Minibinder variants against a Eubacteriales N-acetyltransferase

A single tryptophan sits among the strands of the binding site on this target, an N-acetyltransferase from Eubacteriales. Helices and loops complete the site, and the binder is a helical minibinder of 94 residues.

Target sequence: MEYFNIRFREMSDDEFDKFAKWNIVDYSQDLVKSGLCSEENAFESAKKSFNGLIPQGKYTKDNFIYVVVNRENEDVGFIWYQKYKEDIAFICDFLILEKFRKQGYGKQTLLLVEKEAKEKGLNKILLNVFKYNKSAFSLYKSLEYKIRDEEAENISMLKNI

Starting binder sequence: MSIEERLREITRELRGLLEAWEEGKFKYQFLLLMIVRAMEAAIEVLREAGDPEAERIARMAEEAREAVFSGRDRRARRLIRELLEELEAYLASR

In silico complex, binder last:
């Protein structure tokens, strides 16, 4: 039985701008820490890379970028996944706000993505997670996502749906 | 930008992303998506060039991309390294 206590809604322009900036800043920090960019150049490099992923912003084809909303109309998190020709959905970003964690919203979000992916004719979901993110890793395992290779700290997990 | 200049930029980006993946330096969840995008860009530019060697290299990139989408990370990293070697050789010959 498909029961959901959450729904997806589109972001406003203001919400998307904040979402995009958060992602760009986060990626720019990785570029600096990895030694790939100077601190001076990292933001613009990250912005170019991020905009390359979604060149028409929140309207980019095959990109599904939503606010996760509960029954009380509270914004509990965000979800971004992409559709690919290989019949795959790739989860690009997924966050439940700290205030709302451990209430089942993360599980419900992933199950709703699976439902939407099936309705789009997709048969696989791929995601990437660091081993140190134990809560996310545990959640994915509980939903039967499988590891194909665990040699690195960054793990691809795949689920046939 | 010329085909060669575009391909050099893509090759440099892909090498950095592969190194980041191998070393675990990135905490950002969609590192593999950046890698896929770089490979797709390379395929586009190579097919624009249109010569038989460029087409062979484009097929190598397609194989690497498929390994990523199957979750075969070790195979994907090996194929991307081989792809980078061929891209560099191709560019050096031009």
């Amino acid at each position: 039985m498909e029961y959901f206590n959450i729904r997806f809604r589109e972001m406003s322009d203001d919400e998307f701008d904040k979402f995009a900036k958060w992602n760009i800043v986060d990626y720019s920090q990785d570029l600096v820490k990895s030694g790939l960019c100077s601190e001076e150049n990292a933001f613009e490099s990250a912005k170019k890379s991020f905009n390359g992923l979604i060149p028409q912003g929140k309207y980019t084809k095959d990109n599904f970028i939503y606010v996760v909303v509960n029954r009380e109309n509270e914004d509990v998190g965000f979800i971004w996944y992409q559709k690919y020709k290989e019949d795959i959905a790739f989860i690009c970003d997924f966050l439940i706000l700290e205030k709302f964690r451990k209430q089942g919203y993360g599980k419900q979000t992933l199950l709703l993505v699976e439902k939407e992916a099936k309705e789009k004719g997709l048969n696989k979901i791929l995601l990437n997670v660091f081993k140190y993110n134990k809560s996310a890793f545990s959640l994915y395992k509980s939903l039967e996502y499988k590891i194909r290779d665990e040699e690195a700290e960054n793990i691809s997990m795949l689920k046939n749906i | 930008m010329s085909i060669e200049e575009r391909l050099r930029e893509i090759t440099r980006e892909l090498r950095g992303l592969l190194e980041a993946w191998e070393e675990g330096k990135f905490k950002y969840q969609f590192l593999l998506l950046m890698i896929v995008r770089a490979m797709e860009a390379a395929i586009e530019v190579l097919r624009e060039a249109g010569d038989p060697e460029a087409e062979r290299i484009a097929r190598m990139a397609e194989e690497a991309r498929e390994a990523v989408f199957s979750g075969r990370d070790r195979r994907a990293r090996r194929l991307i390294r081989e792809l980078l070697e061929e891209l560099e050789a191709y560019l050096a010959s031009r």

All structures and effects here come from computation, and none from experiment. Each variant is made from and compared with the parent sequence, the best design up to that point. Edits are always to the binder.

Under Tyr28Asn, in the loop after the first helix, predicted binding is better, and the edit is kept. The tyrosine hydrogen-bonds to target Asn23, whereas the asparagine bonds to target Asp26. Both touch target Tyr27 and hold target Asp30 through the backbone. A smaller side chain may fit more easily against this target helix.

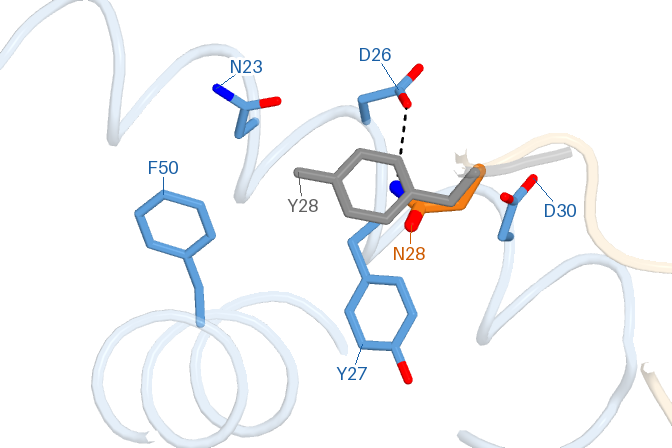
Tyr28Asn, with the old side chain in gray, the new one in orange, and target Asn23, Asp26, Tyr27 and Asp30 in blue. In every panel, a dashed line is a polar contact in that particular model; a bond that most other predictions lack is treated as absent in the text.

The Lys27Thr and Arg37Gly edits together seem to do nothing to predicted binding, so the parent sequence stands. In the loop, Thr27 adds a hydrogen bond to target Asp30 and removes a positive charge near target Lys33. In the second helix, Gly37 gives up the arginine's contact with target Gly52 and Leu53. These effects may cancel, or both may be small.

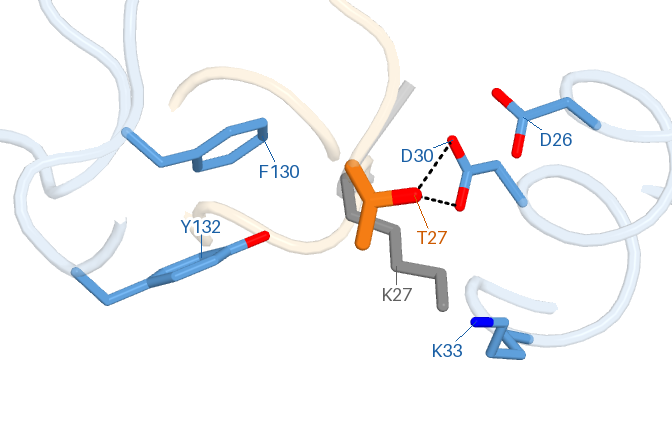
Lys27Thr beside target Asp30, Lys33 and Phe130.

The predicted affinity of the Gly71Leu variant comes out behind that of the parent sequence. The glycine, in the loop between the third and fourth helices, only grazes the target, while leucine lies against target Lys146, Ile147, Arg148 and Ser156 through Leu158. The added contact brings no benefit, perhaps because this turn needs glycine's small size or backbone freedom.

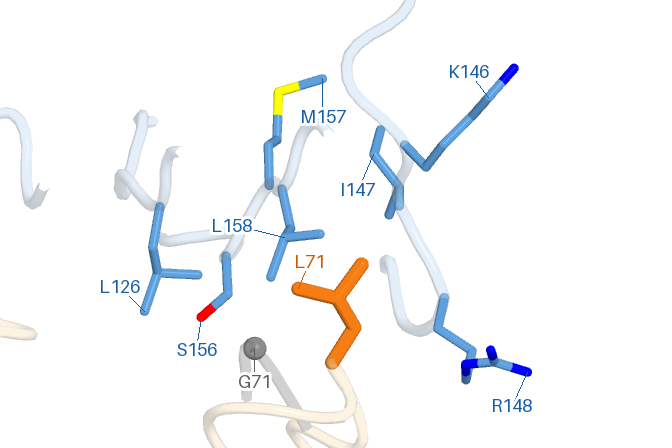
Gly71Leu among target Lys146, Arg148, Ser156 and Leu158.

With Phe26Tyr and Glu66Gln, modelled binding is worse. Phe26, in the first loop, rests on target Tyr27, Asp30, Leu31, Ser34 and Leu36; tyrosine keeps only the first two, possibly because its hydroxyl suits the leucines poorly. In the third helix, Gln66 trades a salt bridge to target Lys85 and a hydrogen bond to target Tyr84 for a bond to target Glu86. Either edit could be responsible, and neither is kept.

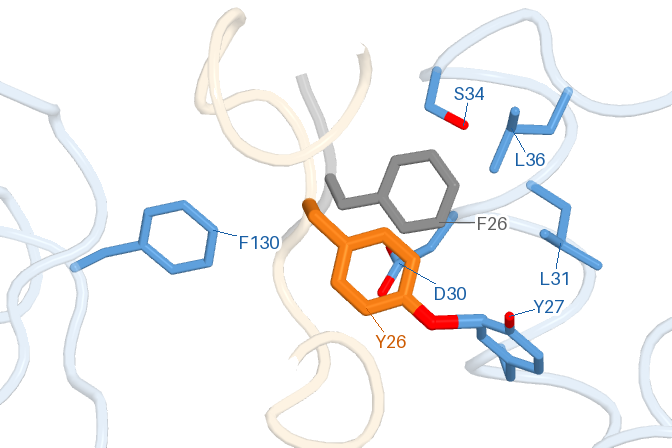
Phe26Tyr with target Tyr27, Asp30, Leu31, Ser34 and Leu36.

The Met34His and Arg65Ile pair seems to help predicted binding, and both edits enter the parent sequence. His34, in the second helix, stays against target Tyr27, Ser49 and Leu53 but loses target Phe50. Ile65, in the third helix, removes a positive charge near target Lys85 and lays a nonpolar side chain on target Tyr84. That looks like the more favorable exchange, though this variant cannot separate the two.

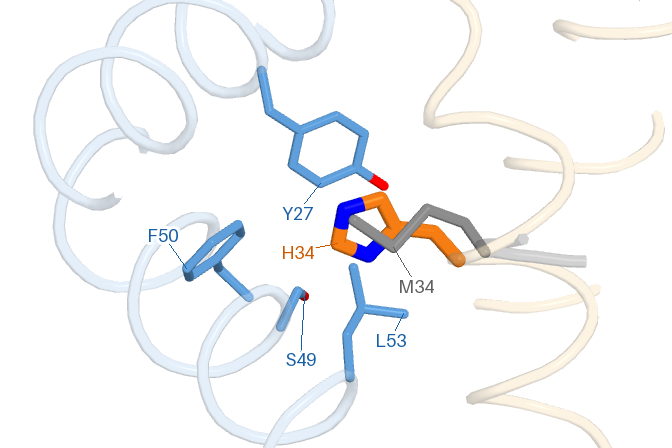
Met34His with target Tyr27, Ser49, Phe50 and Leu53.

Under Asn28Val, computed binding is essentially unaffected, and Asn28 stays. Valine gives up the hydrogen bond to target Asp26, but sits against that residue and target Tyr27, with its backbone bonded to target Asp30. This suggests that asparagine's advantage over tyrosine owes more to compactness than to one hydrogen bond.

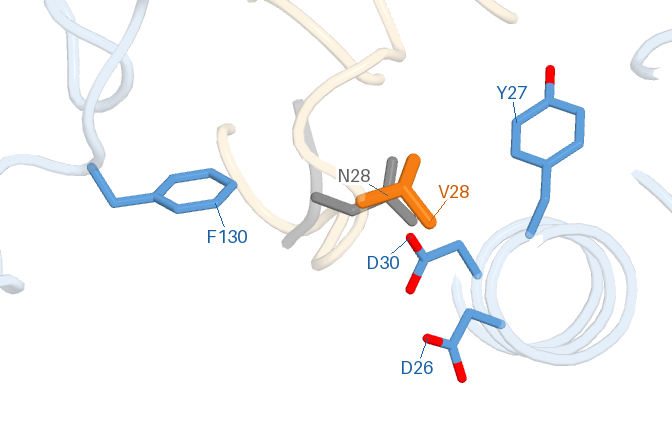
Asn28Val next to target Asp26, Tyr27 and Asp30.

The Asp73Gln and Arg77Val edits, both in the fourth helix, are predicted to help and are carried forward. Asp73 hydrogen-bonds to target Ser156; the longer, neutral glutamine instead reaches target Asn128, Asn154 and the backbone of Glu151. It also takes a negative charge away from an acidic target strand. Val77 still touches target Glu151 but loses the salt bridge. The new hydrogen bonds are a plausible source of the gain, although neither edit is tested alone.

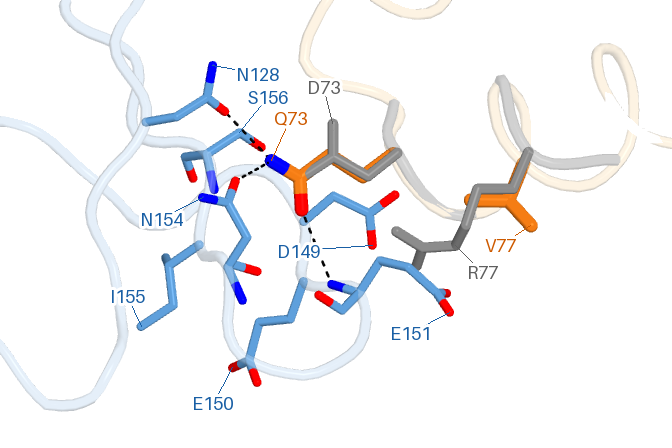
Asp73Gln and Arg77Val with target Asn128, Asp149, Glu151, Asn154 and Ser156.

In expected affinity, the variant with Phe26Thr and Asn28Glu falls behind the parent sequence. Of the patch that phenylalanine covers, Thr26 touches only target Asp30. Glu28 loses the hydrogen bonds to target Asp26 and Asp30, whose negative charges probably repel it. Both edits loosen the loop's hold on the target helix, and both are dropped.

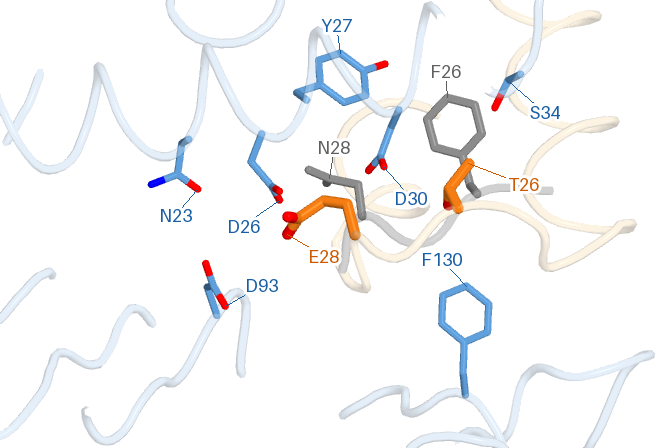
Phe26Thr and Asn28Glu with target Asp26, Tyr27, Asp30 and Ser34.

Under Arg74Lys, in the fourth helix, predicted binding is about the same, so arginine remains. Lysine preserves the salt bridge and backbone hydrogen bond to target Asp149 and adds a bond to the backbone of target Glu150. Either positive side chain appears to serve on this acidic strand.

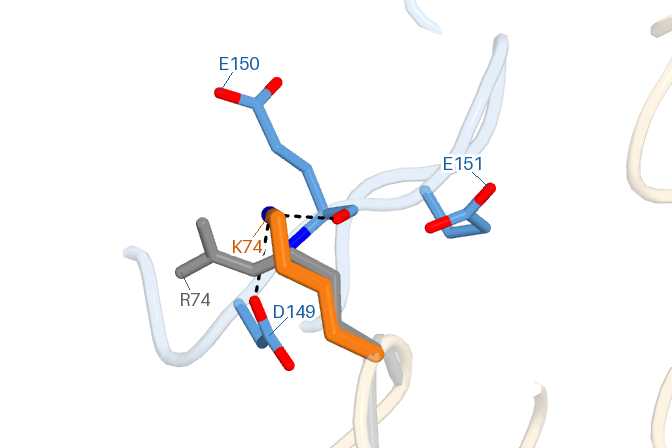
Arg74Lys beside target Asp149, Glu150 and Glu151.

The Lys27Asp and Arg72Gln edits seem to make no difference to modelled binding and are not kept. Each removes a positive loop residue from beside a like charge, target Lys33 and Arg148 respectively. Gln72 still leans on that arginine, while Asp27 loses the backbone bond to target Asp30 and hardly meets the target. These repulsions may be mild, or their relief may be offset by the lost bond.

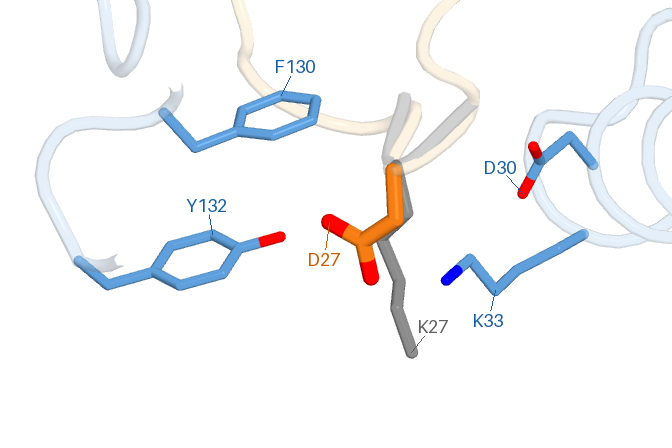
Lys27Asp with target Asp30, Lys33, Phe130 and Tyr132.

The computed affinity of the variant with Glu66Tyr and Gln73Lys trails that of the parent sequence. Tyr66 forfeits the salt bridge to target Lys85 and only brushes target Tyr84. Lys73 lies along the target strands and still bonds to target Asn128, but no longer to Asn154 or the Glu151 backbone. Unlike an amide, lysine's side chain can only donate hydrogen bonds. Either loss could explain the result.

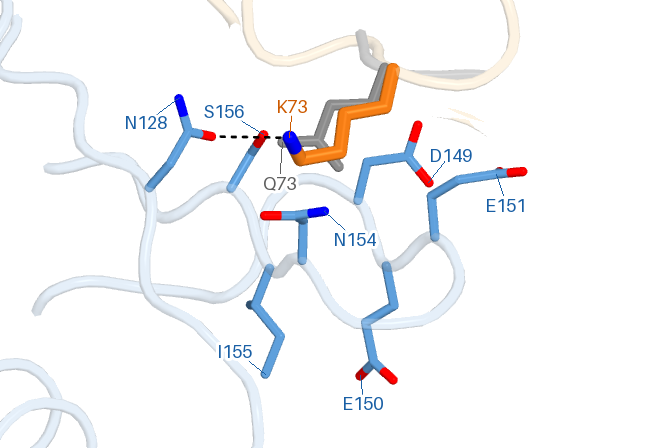
Gln73Lys among target Asn128, Asp149, Glu151 and Asn154.

With Lys27Arg, predicted binding is much as before, and lysine stays. Arginine makes the same backbone hydrogen bond to target Asp30 and leaves the same charge near target Lys33, so the interface has little reason to change.

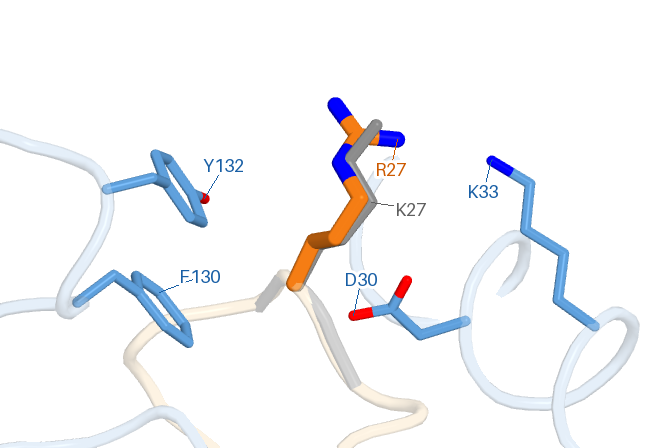
Lys27Arg near target Asp30, Lys33, Phe130 and Tyr132.

The His34Met edit, which restores the starting residue, seems to help computed binding and is kept. Methionine retains target Tyr27, Ser49 and Leu53 and regains target Phe50, which binder Phe30 now touches too. A flexible, nonpolar chain probably fills this largely hydrophobic patch better than a polar ring. By inference, the earlier paired gain is more likely due to Arg65Ile.

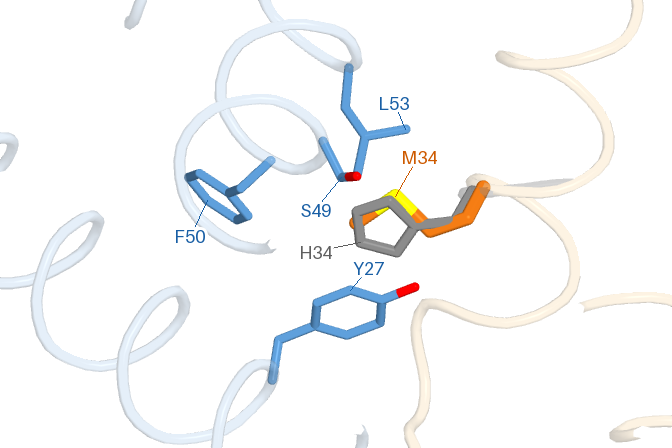
His34Met with target Tyr27, Ser49, Phe50 and Leu53.

The predicted affinity of the variant with Lys27His and Phe30Gln comes out below that of the parent sequence. His27 hydrogen-bonds to target Tyr132 and, through its backbone, to target Asp30. Phe30, in the second helix, nestles against target Phe50, Leu53 and Trp80, the site's tryptophan. Glutamine loses Phe50 while bonding to target Asn23, Asp93 and the Cys92 backbone. Polar bonds may be poor compensation for an aromatic ring here, though His27 could share the blame.

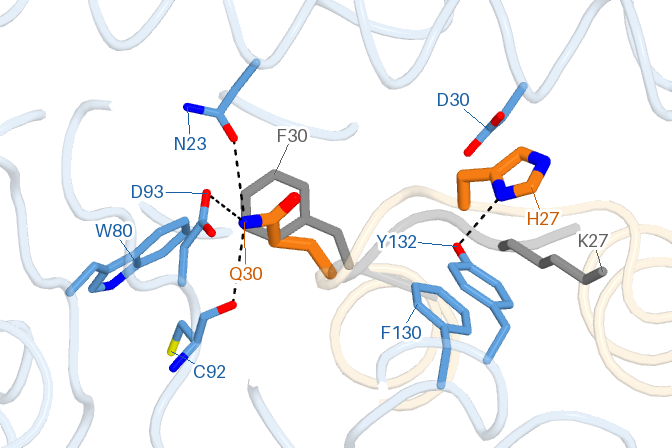
Lys27His and Phe30Gln with target Asn23, Asp30, Trp80, Asp93 and Tyr132.

Under Leu33Pro and Gln73Ile, expected binding is worse, and neither edit is kept. Pro33 touches target Leu53, Phe90 and Cys92 just as leucine does, but proline lacks a backbone NH and may distort the second helix. Ile73 spreads over the target strands without glutamine's side-chain bonds to target Asn128, Asn154 and the Glu151 backbone. Both are plausible costs.

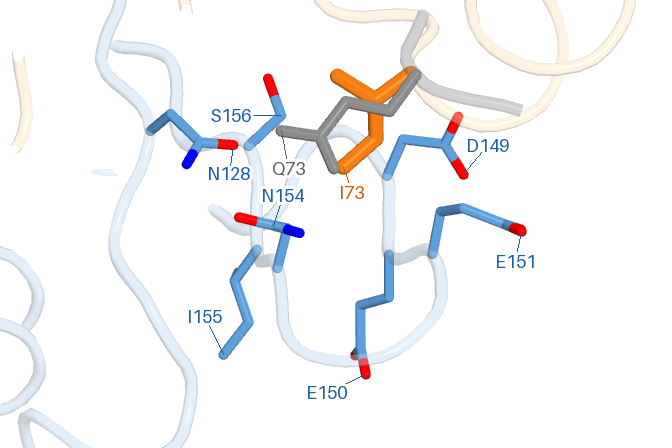
Gln73Ile among target Asn128, Glu151, Asn154 and Ser156.

The Gly24Ser edit, in the first loop, seems to hurt predicted binding badly and is dropped. Both residues make only glancing contact near target Ala152, so direct contacts do not explain so large a fall. Nearby, binder Lys25 gains a backbone bond to target Glu153, and binder Phe26 loses target Tyr27 and Asp30 while picking up Phe130. Glycine may permit a loop shape that serine disfavors.

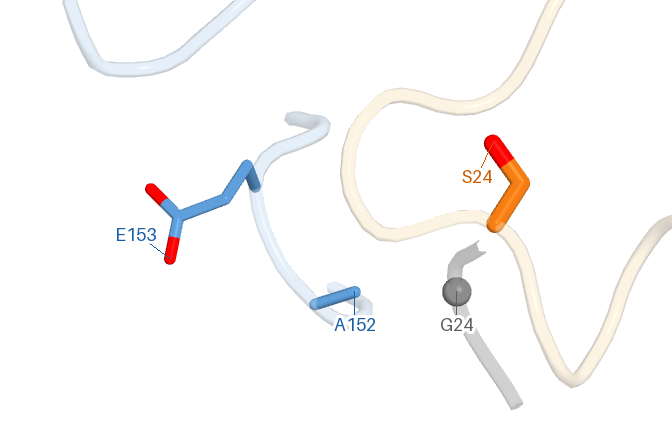
Gly24Ser beside target Ala152 and Glu153.

The best design overall is the His34Met variant, which differs from the start by Tyr28Asn, Arg65Ile, Asp73Gln and Arg77Val. It is predicted to bind far better than the start, and its interface is modelled with confidence.

Final binder sequence: MSIEERLREITRELRGLLEAWEEGKFKNQFLLLMIVRAMEAAIEVLREAGDPEAERIARMAEEAIEAVFSGRQRRAVRLIRELLEELEAYLASR

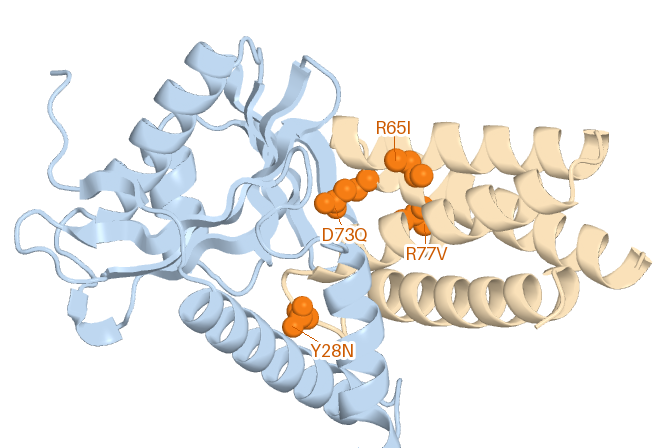
The whole final complex, with the target in pale blue, the binder in pale orange and the side chains that differ from the start as orange spheres.

Against this target, the predictions favor a nonpolar center. Binder Phe30, Leu33 and Met34 together cover target Phe50, Leu53, Trp80 and Phe90, with methionine preferred to histidine at 34. On the flanks, binder Phe26 covers target Leu31 and Leu36, and binder Phe69, never varied, rests on target Tyr84 and Phe90.

Around that center, the favored designs have a compact, neutral residue at binder position 28, either asparagine or valine, and a glutamine at 73 that bonds to the target's strands. They keep a negative charge at 66 facing target Lys85 and a positive one at 74 facing target Asp149. Binder Ile65 and Val77 belong to favorable pairs but are untested alone, and position 27 appears tolerant.

The predictions most clearly disfavor replacing the binder's loop glycines, with leucine at 71 and above all with serine at 24. On the weaker evidence of paired edits, they also argue against more polar replacements for Phe26 or Phe30, an acid at 28, proline at 33, and giving up Glu66 or Gln73.